# Changes to a minibinder against a TnsA endonuclease N-terminal domain-containing protein

The surface covered by the binder comprised helices and a neighboring strand, with hydrophobic side chains lying among lysines, arginines and glutamates. It belonged to a TnsA endonuclease N-terminal domain-containing protein from Piscirickettsiaceae, of which the sequence shown may be one domain. All structures and outcomes were computed; none was measured experimentally.

Target sequence: MRMLAMPARKIPLSYRNITGHVHSNKSDEYTHFESGLERKALLLCEFDDQIEKFKTQPRRFEFIHDGKKRHYTPDILIKFKDGRLLYIEVKYRSDLKKDWEKLKPKFKAAIRELKSEPNTRFKIWTEQEILSPFLQNVTFLLPYKNRPFEKYQLATIQKILSRGQPTAINELLALCSTDEMEQAEFLNTLWYAVSNQLVTTDLSTPLNMNQLIWVKPEYSKDENNE

Starting 82-residue minibinder: MKKTFKEAAEEIIEKLKNGEIDQDEAIDLLIDAAEDDEDADEVAKSFIDNYGVSASLLYQLLLLVDEDSEELVEKAEDKFDN

Folding the sequences together gives this model.
Amino acid sequence: MRMLAMPARKIPLSYRNITGHVHSNKSDEYTHFESGLERKALLLCEFDDQIEKFKTQPRRFEFIHDGKKRHYTPDILIKFKDGRLLYIEVKYRSDLKKDWEKLKPKFKAAIRELKSEPNTRFKIWTEQEILSPFLQNVTFLLPYKNRPFEKYQLATIQKILSRGQPTAINELLALCSTDEMEQAEFLNTLWYAVSNQLVTTDLSTPLNMNQLIWVKPEYSKDENNE
Amino acid sequence: MKKTFKEAAEEIIEKLKNGEIDQDEAIDLLIDAAEDDEDADEVAKSFIDNYGVSASLLYQLLLLVDEDSEELVEKAEDKFDN
Repeated sequence: MRMLAMPARKIPLSYRNITGHVHSNKSDEYTHFESGLERKALLLCEFDDQIEKFKTQPRRFEFIHDGKKRHYTPDILIKFKDGRLLYIEVKYRSDLKKDWEKLKPKFKAAIRELKSEPNTRFKIWTEQEILSPFLQNVTFLLPYKNRPFEKYQLATIQKILSRGQPTAINELLALCSTDEMEQAEFLNTLWYAVSNQLVTTDLSTPLNMNQLIWVKPEYSKDENNE
Repeated sequence: MKKTFKEAAEEIIEKLKNGEIDQDEAIDLLIDAAEDDEDADEVAKSFIDNYGVSASLLYQLLLLVDEDSEELVEKAEDKFDN
């Protein structure tokens, strides 16, 4: 089982019309979906704790193709906390299929230039990787990531989880308090903890109150070694 | 130890099938393996024919192909539609 443990970074999130629109024009239809897909990819980058920082439209590659100067700017540059750099082109499969021979020269030009740059790669992300239940969970969790939280609530959650087995969310809340209003406050703190990877749960399927929460051994070890 | 790109790709496929690596890791390994080898076209065709790959892995493999890859794109996209 592979864990999705990626560091978070701040991006300038513009909530200005993430929704695309459908045009009667064929080319506008594809461009429309492509724009919305990039914004969704940025939400994944903001959530990922392994990412130190990222930016859109990061760099213009210049190259010669068929005797003419051409330019290419990838959609996103990601810098990971471990020092890796990743240039990302975001594109729908339909656009890749339709335009592949036209697109390939600019992608290959970027790859050729990046060969001389250490720890740097170029990749293509499509809707297959971006549009997932994970994205739905990320969209729900992001508002909690930078929200103020009650320190004692987080400590209570982590203490319960550090000394027990994986625990369903509804059971965890009942262990935190018998009062339903206080349980709701603990749930907000739990979402903060999930968003910041202070506790672990499965984000590959839609969140639900019966899913298991646990802590990684390093959190258990830190709390026990006072 | 020196391996052909084909030998490395077969190992990567096995690891991907077994869940030892995800497709993003497989892309990284394939890029590293292809750097010194000329067999990329044959391996890319074999991947497309025999393996359910993500779209990002598919198009990364197609970047390794020097010849016109339109037929490979059509074949691969037919598998996604099925």

Each round changed the parent sequence, the best binder so far, and was compared with it. Changes were carried forward only where stated.

## Round 1: L62R and E77A

L62R with E77A was predicted to be very harmful. In the parent, binder L62 rested against target W100, while binder E77 formed a salt bridge with target R93. The variant could not be placed reliably, perhaps because a charged arginine suited the hydrophobic contact poorly.

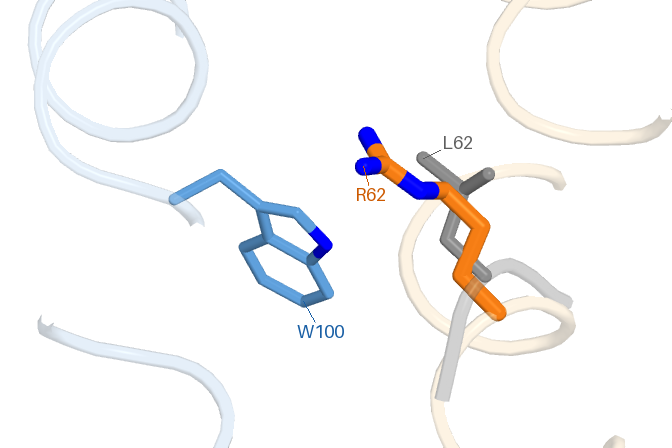
L62R beside target W100, with the old side chain gray, the new one orange and the target residue blue. Only one of the repeated predictions is pictured each time, with dashes for its possible hydrogen bonds; some don't hold up in repeat predictions, and the text doesn't count them.

## Round 2: S56D and S69D

The S56D and S69D variant ranked far worse, and its binding mode was uncertain. Binder S56 had hydrogen-bonded to target E129, and binder S69 to target W100, E101 and K104. Each aspartate probably put a negative charge beside a glutamate, where a hydroxyl had fitted.

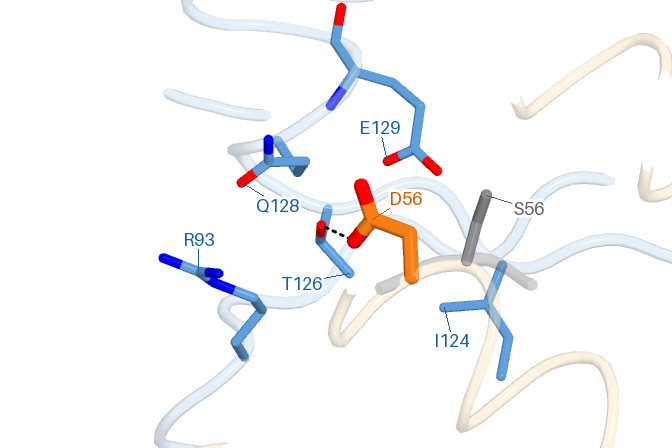
S56D with target R93, I124, T126, Q128 and E129.

## Round 3: I21E and F80E

Together, I21E and F80E were computed to be unfavorable. Binder position 21 made no persistent target contact in either form. Binder F80 had packed against target R93, whereas glutamate formed a salt bridge to it and a hydrogen bond to target Q128. These polar interactions may not have compensated for the lost aromatic packing.

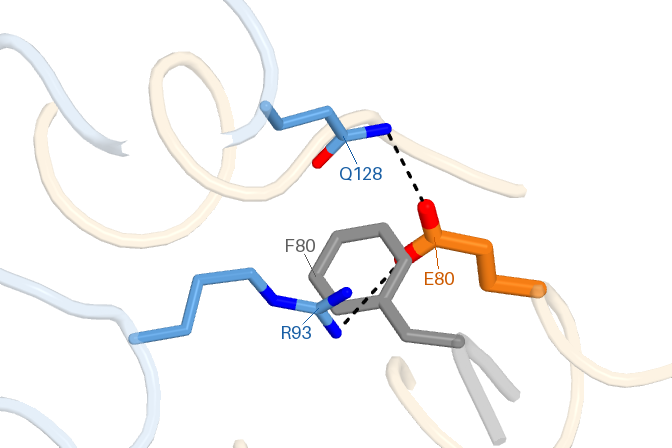
F80E with target R93 and Q128.

## Round 4: L64F and E77R

L64F with E77R was predicted to be harmless, ranking about level with the parent, which was retained. Binder F64 reached target I111, while binder R77 gave up the salt bridge to target R93 but stayed against target K97. Contacts elsewhere were both gained and lost, so the effects may have offset one another.

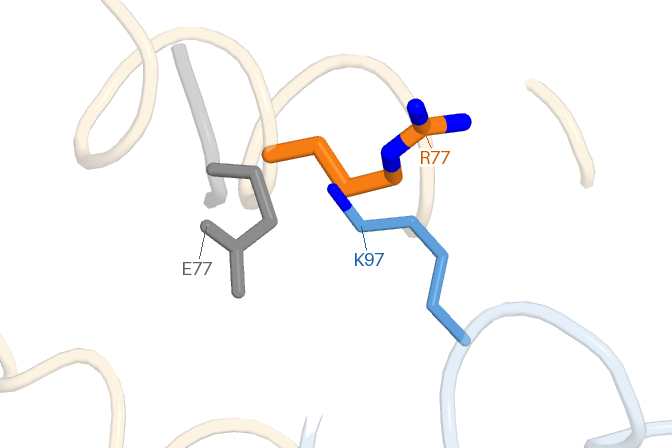
E77R beside target K97, with the old binder superimposed on the new pose.

## Round 5: E25F and D66Y

Combining E25F and D66Y was predicted to diminish binding sharply. Binder E25 and D66 had formed salt bridges with target R2 and K108, respectively. Neutral aromatic residues cannot preserve such pairs, which may explain why no dependable model of the complex emerged.

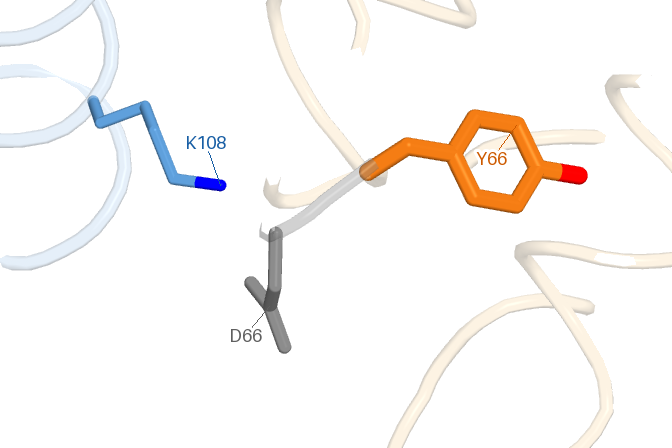
D66Y beside target K108, with the variant superimposed on the earlier pose.

## Round 6: D41S and N50K

D41S with N50K ranked better, and both entered the parent sequence. These positions in binder helix 3 had no consistent target contact before or after. Binder E70 gained a backbone hydrogen bond with target E101, but the contacts did not clearly explain the improvement.

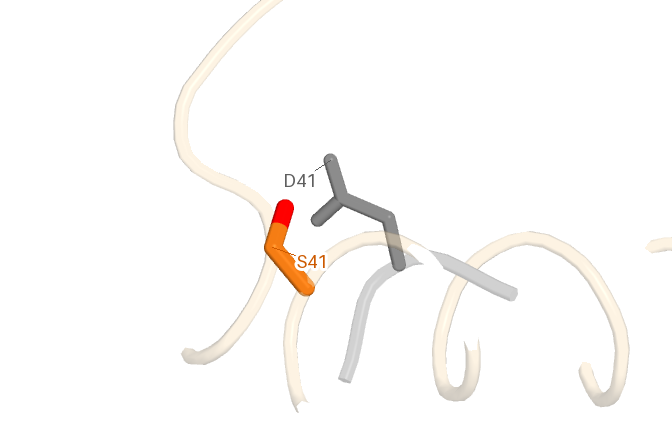
D41S, with no target residue near enough to be drawn.

## Round 7: L29Q and F80E

The L29Q and F80E variant was predicted to bind more weakly. Binder position 29 did not engage the target, and F80E again exchanged packing on target R93 for a salt bridge. The repeated decline suggested a preference for the ring, although F80E was never tested alone.

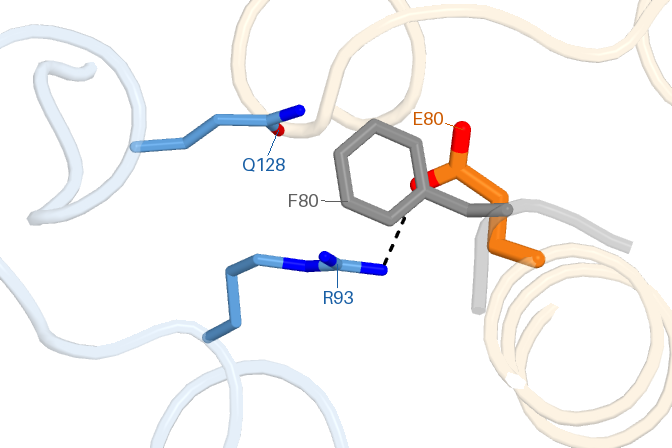
F80E alongside target R93 and Q128.

## Round 8: L63F and E71D

L63F and E71D were jointly predicted to be harmful. Binder L63 had nestled among target W100, F107 and I111. Phenylalanine kept these contacts and added target I124, but lost the backbone hydrogen bond with target K108. Binder helix 2 also lost contacts with the target strand, possibly displaced by the extra bulk. Binder position 71 had no regular target partner.

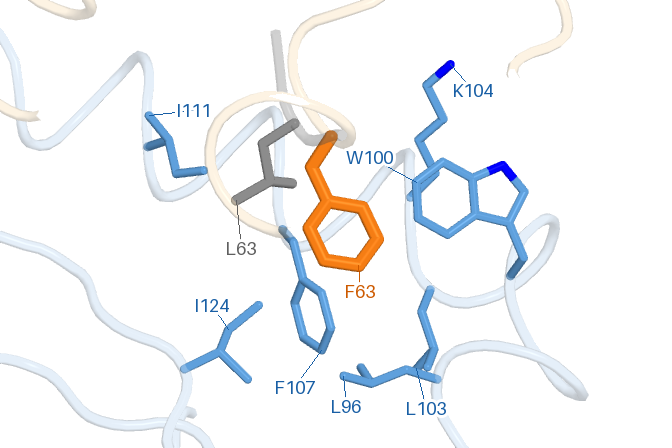
L63F among target residues including W100, F107, I111 and I124.

## Round 9: Y59D and L63A

Y59D with L63A ranked far worse and yielded no trustworthy pose. Binder Y59 had lain against target L96 and W100 and hydrogen-bonded to the backbone of target K97. Replacing it while shortening binder L63 probably stripped helix 4 of much of its hydrophobic contact.

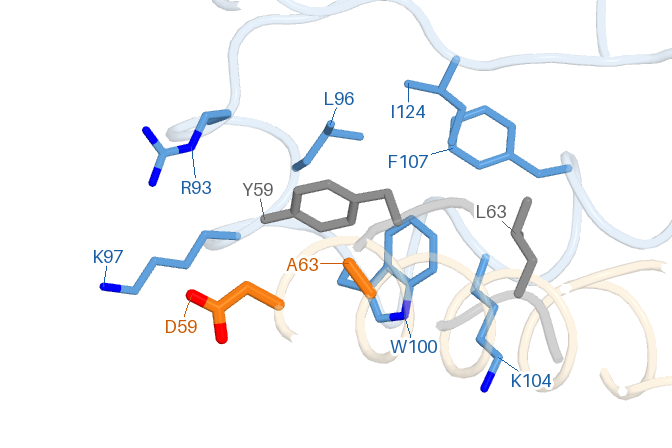
Y59D and L63A overlaid on the earlier pose, near target L96, K97, W100 and F107.

## Round 10: V65F and E70D

The combination of V65F and E70D was computed to be strongly unfavorable. Backbone hydrogen bonds from binder positions 65 and 70 to target K104 and E101, respectively, disappeared, as did the bonds from binder S69 to both. This suggested that the binder loop between helices 4 and 5 had shifted.

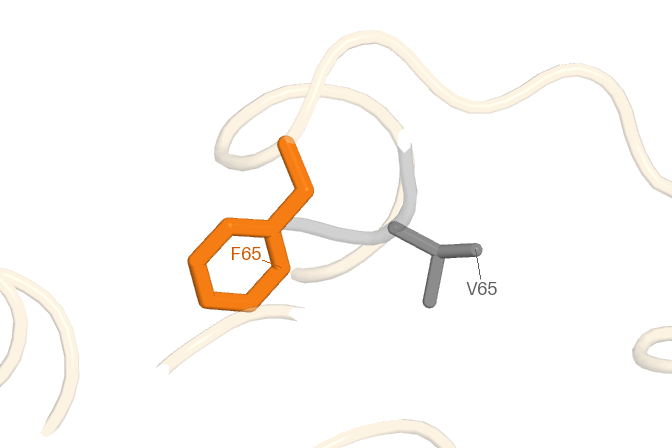
V65F, with the old binder superimposed on the new pose and no target residue close enough to draw.

## Round 11: I31Y and V65L

I31Y with V65L was predicted to diminish binding greatly. Binder Y31 preserved packing on target R121 and added a hydrogen bond to the backbone of target F122. However, binder position 65 lost its backbone bond with target K104, and binder S69 lost its bonds to target E101. Larger residues at binder position 65 may distort the loop.

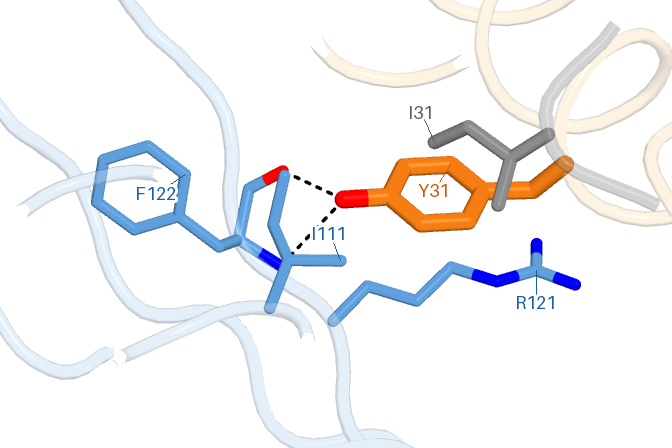
I31Y with target I111, R121 and F122.

## Round 12: L63F and S69G

Pairing L63F with S69G was predicted to be very harmful, leaving the binder's placement unresolved. Glycine removed the hydroxyl of binder S69, which had hydrogen-bonded to target E101 and K104. L63F had accompanied a smaller decline in round 8, so losing the serine probably added to the damage.

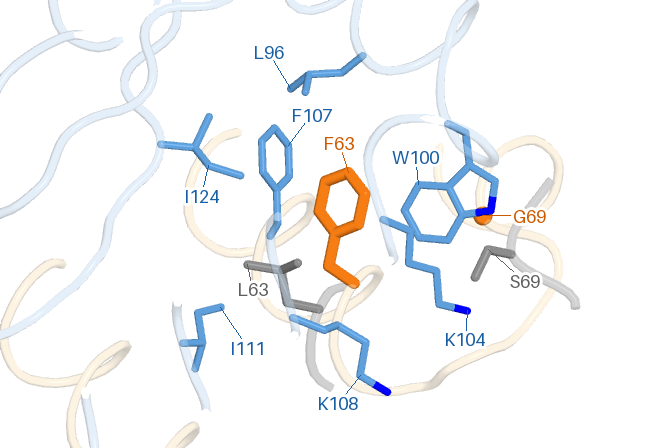
L63F and S69G with target residues including W100, K104, F107 and I111.

## Round 13: V53L and L64M

V53L with L64M was predicted to boost binding, and both joined the parent sequence. Neither binder position, in a loop and helix 4 respectively, touched the target consistently before or after. Binder S56 even lost a hydrogen bond to the backbone of target I124, so the contacts left the gain unexplained.

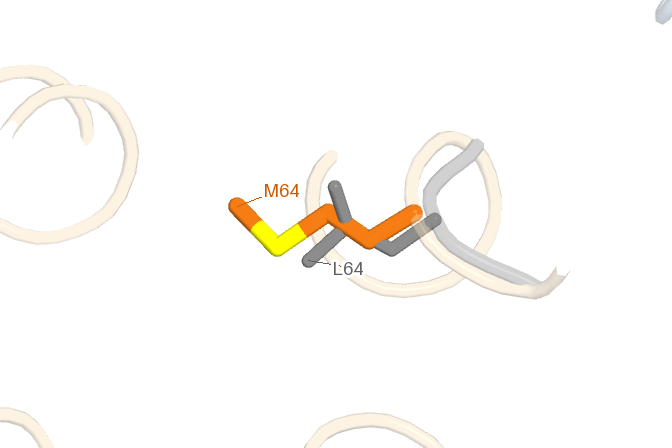
L64M, with no target residue within drawing distance.

## Round 14: D24W and S69N

The D24W and S69N variant was predicted to bind far more weakly. Binder position 24 exchanged its salt bridge with target K123 for packing against target K123, W125 and E129. Binder N69 only grazed target K104, losing the serine's hydrogen bonds to target W100, E101 and K104. The added packing apparently could not replace these polar interactions.

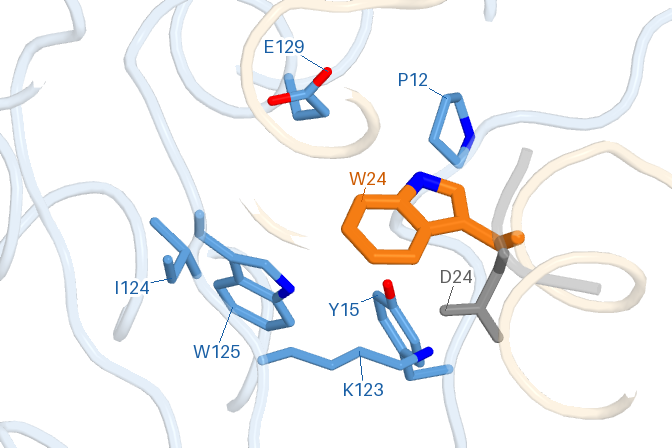
D24W with target residues including K123, W125 and E129.

## Round 15: D68S and E77D

D68S with E77D ranked worse. Binder S68 removed a negative charge near target E101, and binder D77 formed salt bridges with both target R93 and K97, so local contacts did not explain the decline. It may have reflected losses elsewhere, between binder L63 and target F122 and between binder V65 and target K108.

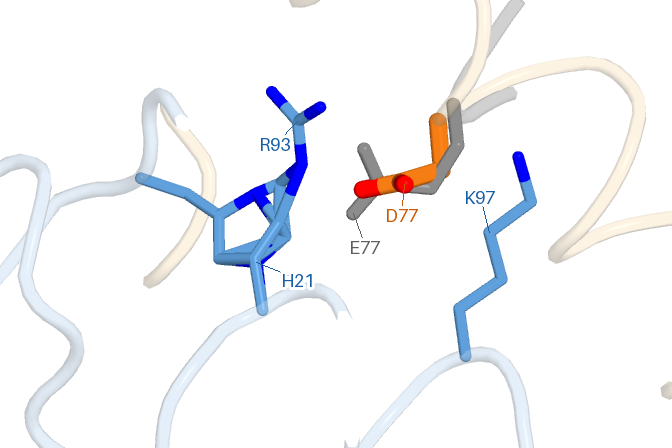
E77D with target H21, R93 and K97, the old binder superimposed on the new pose.

## Round 16: D28N and E67A

D28N and E67A together were computed to be highly unfavorable. Binder N28 still lay against target R121 but lacked the aspartate's salt bridges to target R121 and K123. Binder A67 kept the backbone hydrogen bond with target K104, making the lost charge at binder position 28 the likelier cause.

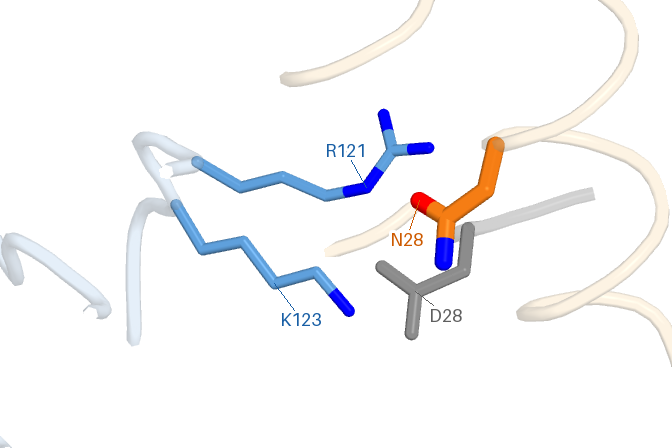
D28N with target R121 and K123.

## Round 17: Y59R and F80L

Y59R with F80L ranked far worse. Binder R59 stayed against target W100 but lost the tyrosine's contacts with target L96 and the K97 backbone. Binder L80 no longer packed on target R93 and Q128. Either position, or both, may have needed a broad aromatic ring.

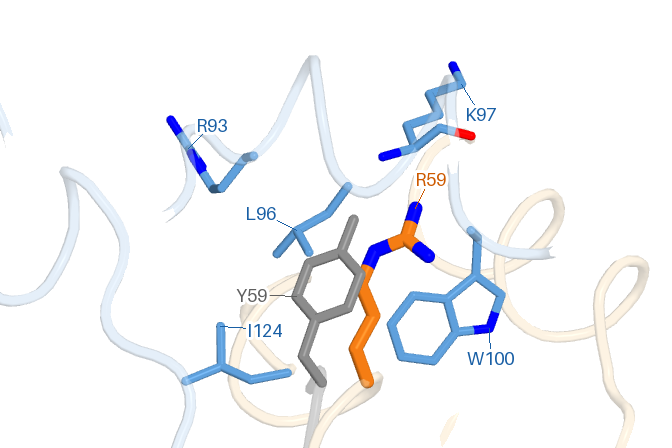
Y59R with target R93, L96, K97, W100 and I124.

## The design carrying D41S, N50K, V53L and L64M

The best design came from round 13. It ranked far better than the start and had a confidently predicted interface, although none of its changed residues steadily contacted the target.

Final sequence: MKKTFKEAAEEIIEKLKNGEIDQDEAIDLLIDAAEDDEDASEVAKSFIDKYGLSASLLYQLLLMVDEDSEELVEKAEDKFDN

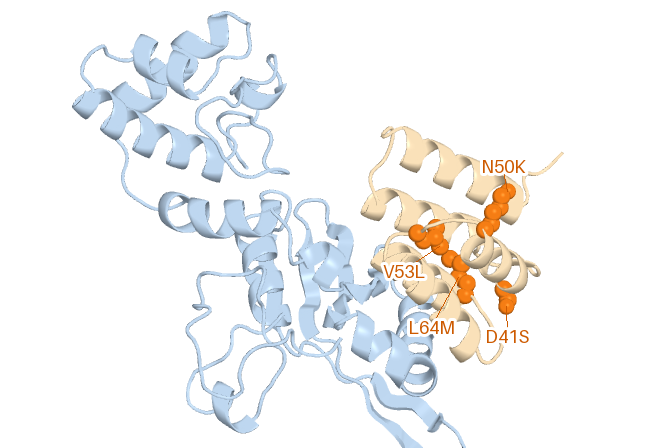
The final complex, with the target pale blue, the binder pale orange and side chains differing from the start as orange spheres.

## What the predictions favored

Because changes came in pairs, preferences at single positions remained inferences. The predictions favored a hydrophobic center on binder helix 4, with tyrosine at 59 and leucines at 62 and 63 covering target W100 and its neighbors. Around it, they favored acidic binder residues at 24 and 28 facing the basic R121 and K123 of the target strand, small hydroxyls at binder positions 56 and 69 beside target E129 and E101, and an aromatic ring at binder position 80 against target R93.

They argued against charge at binder positions 59 and 62, extra bulk at 63 or 65, and replacing S69, and they did not reward new contacts that came at the expense of the binder loop's hydrogen bonds. The predicted gains came from changes outside the direct interface that left its key side chains in place.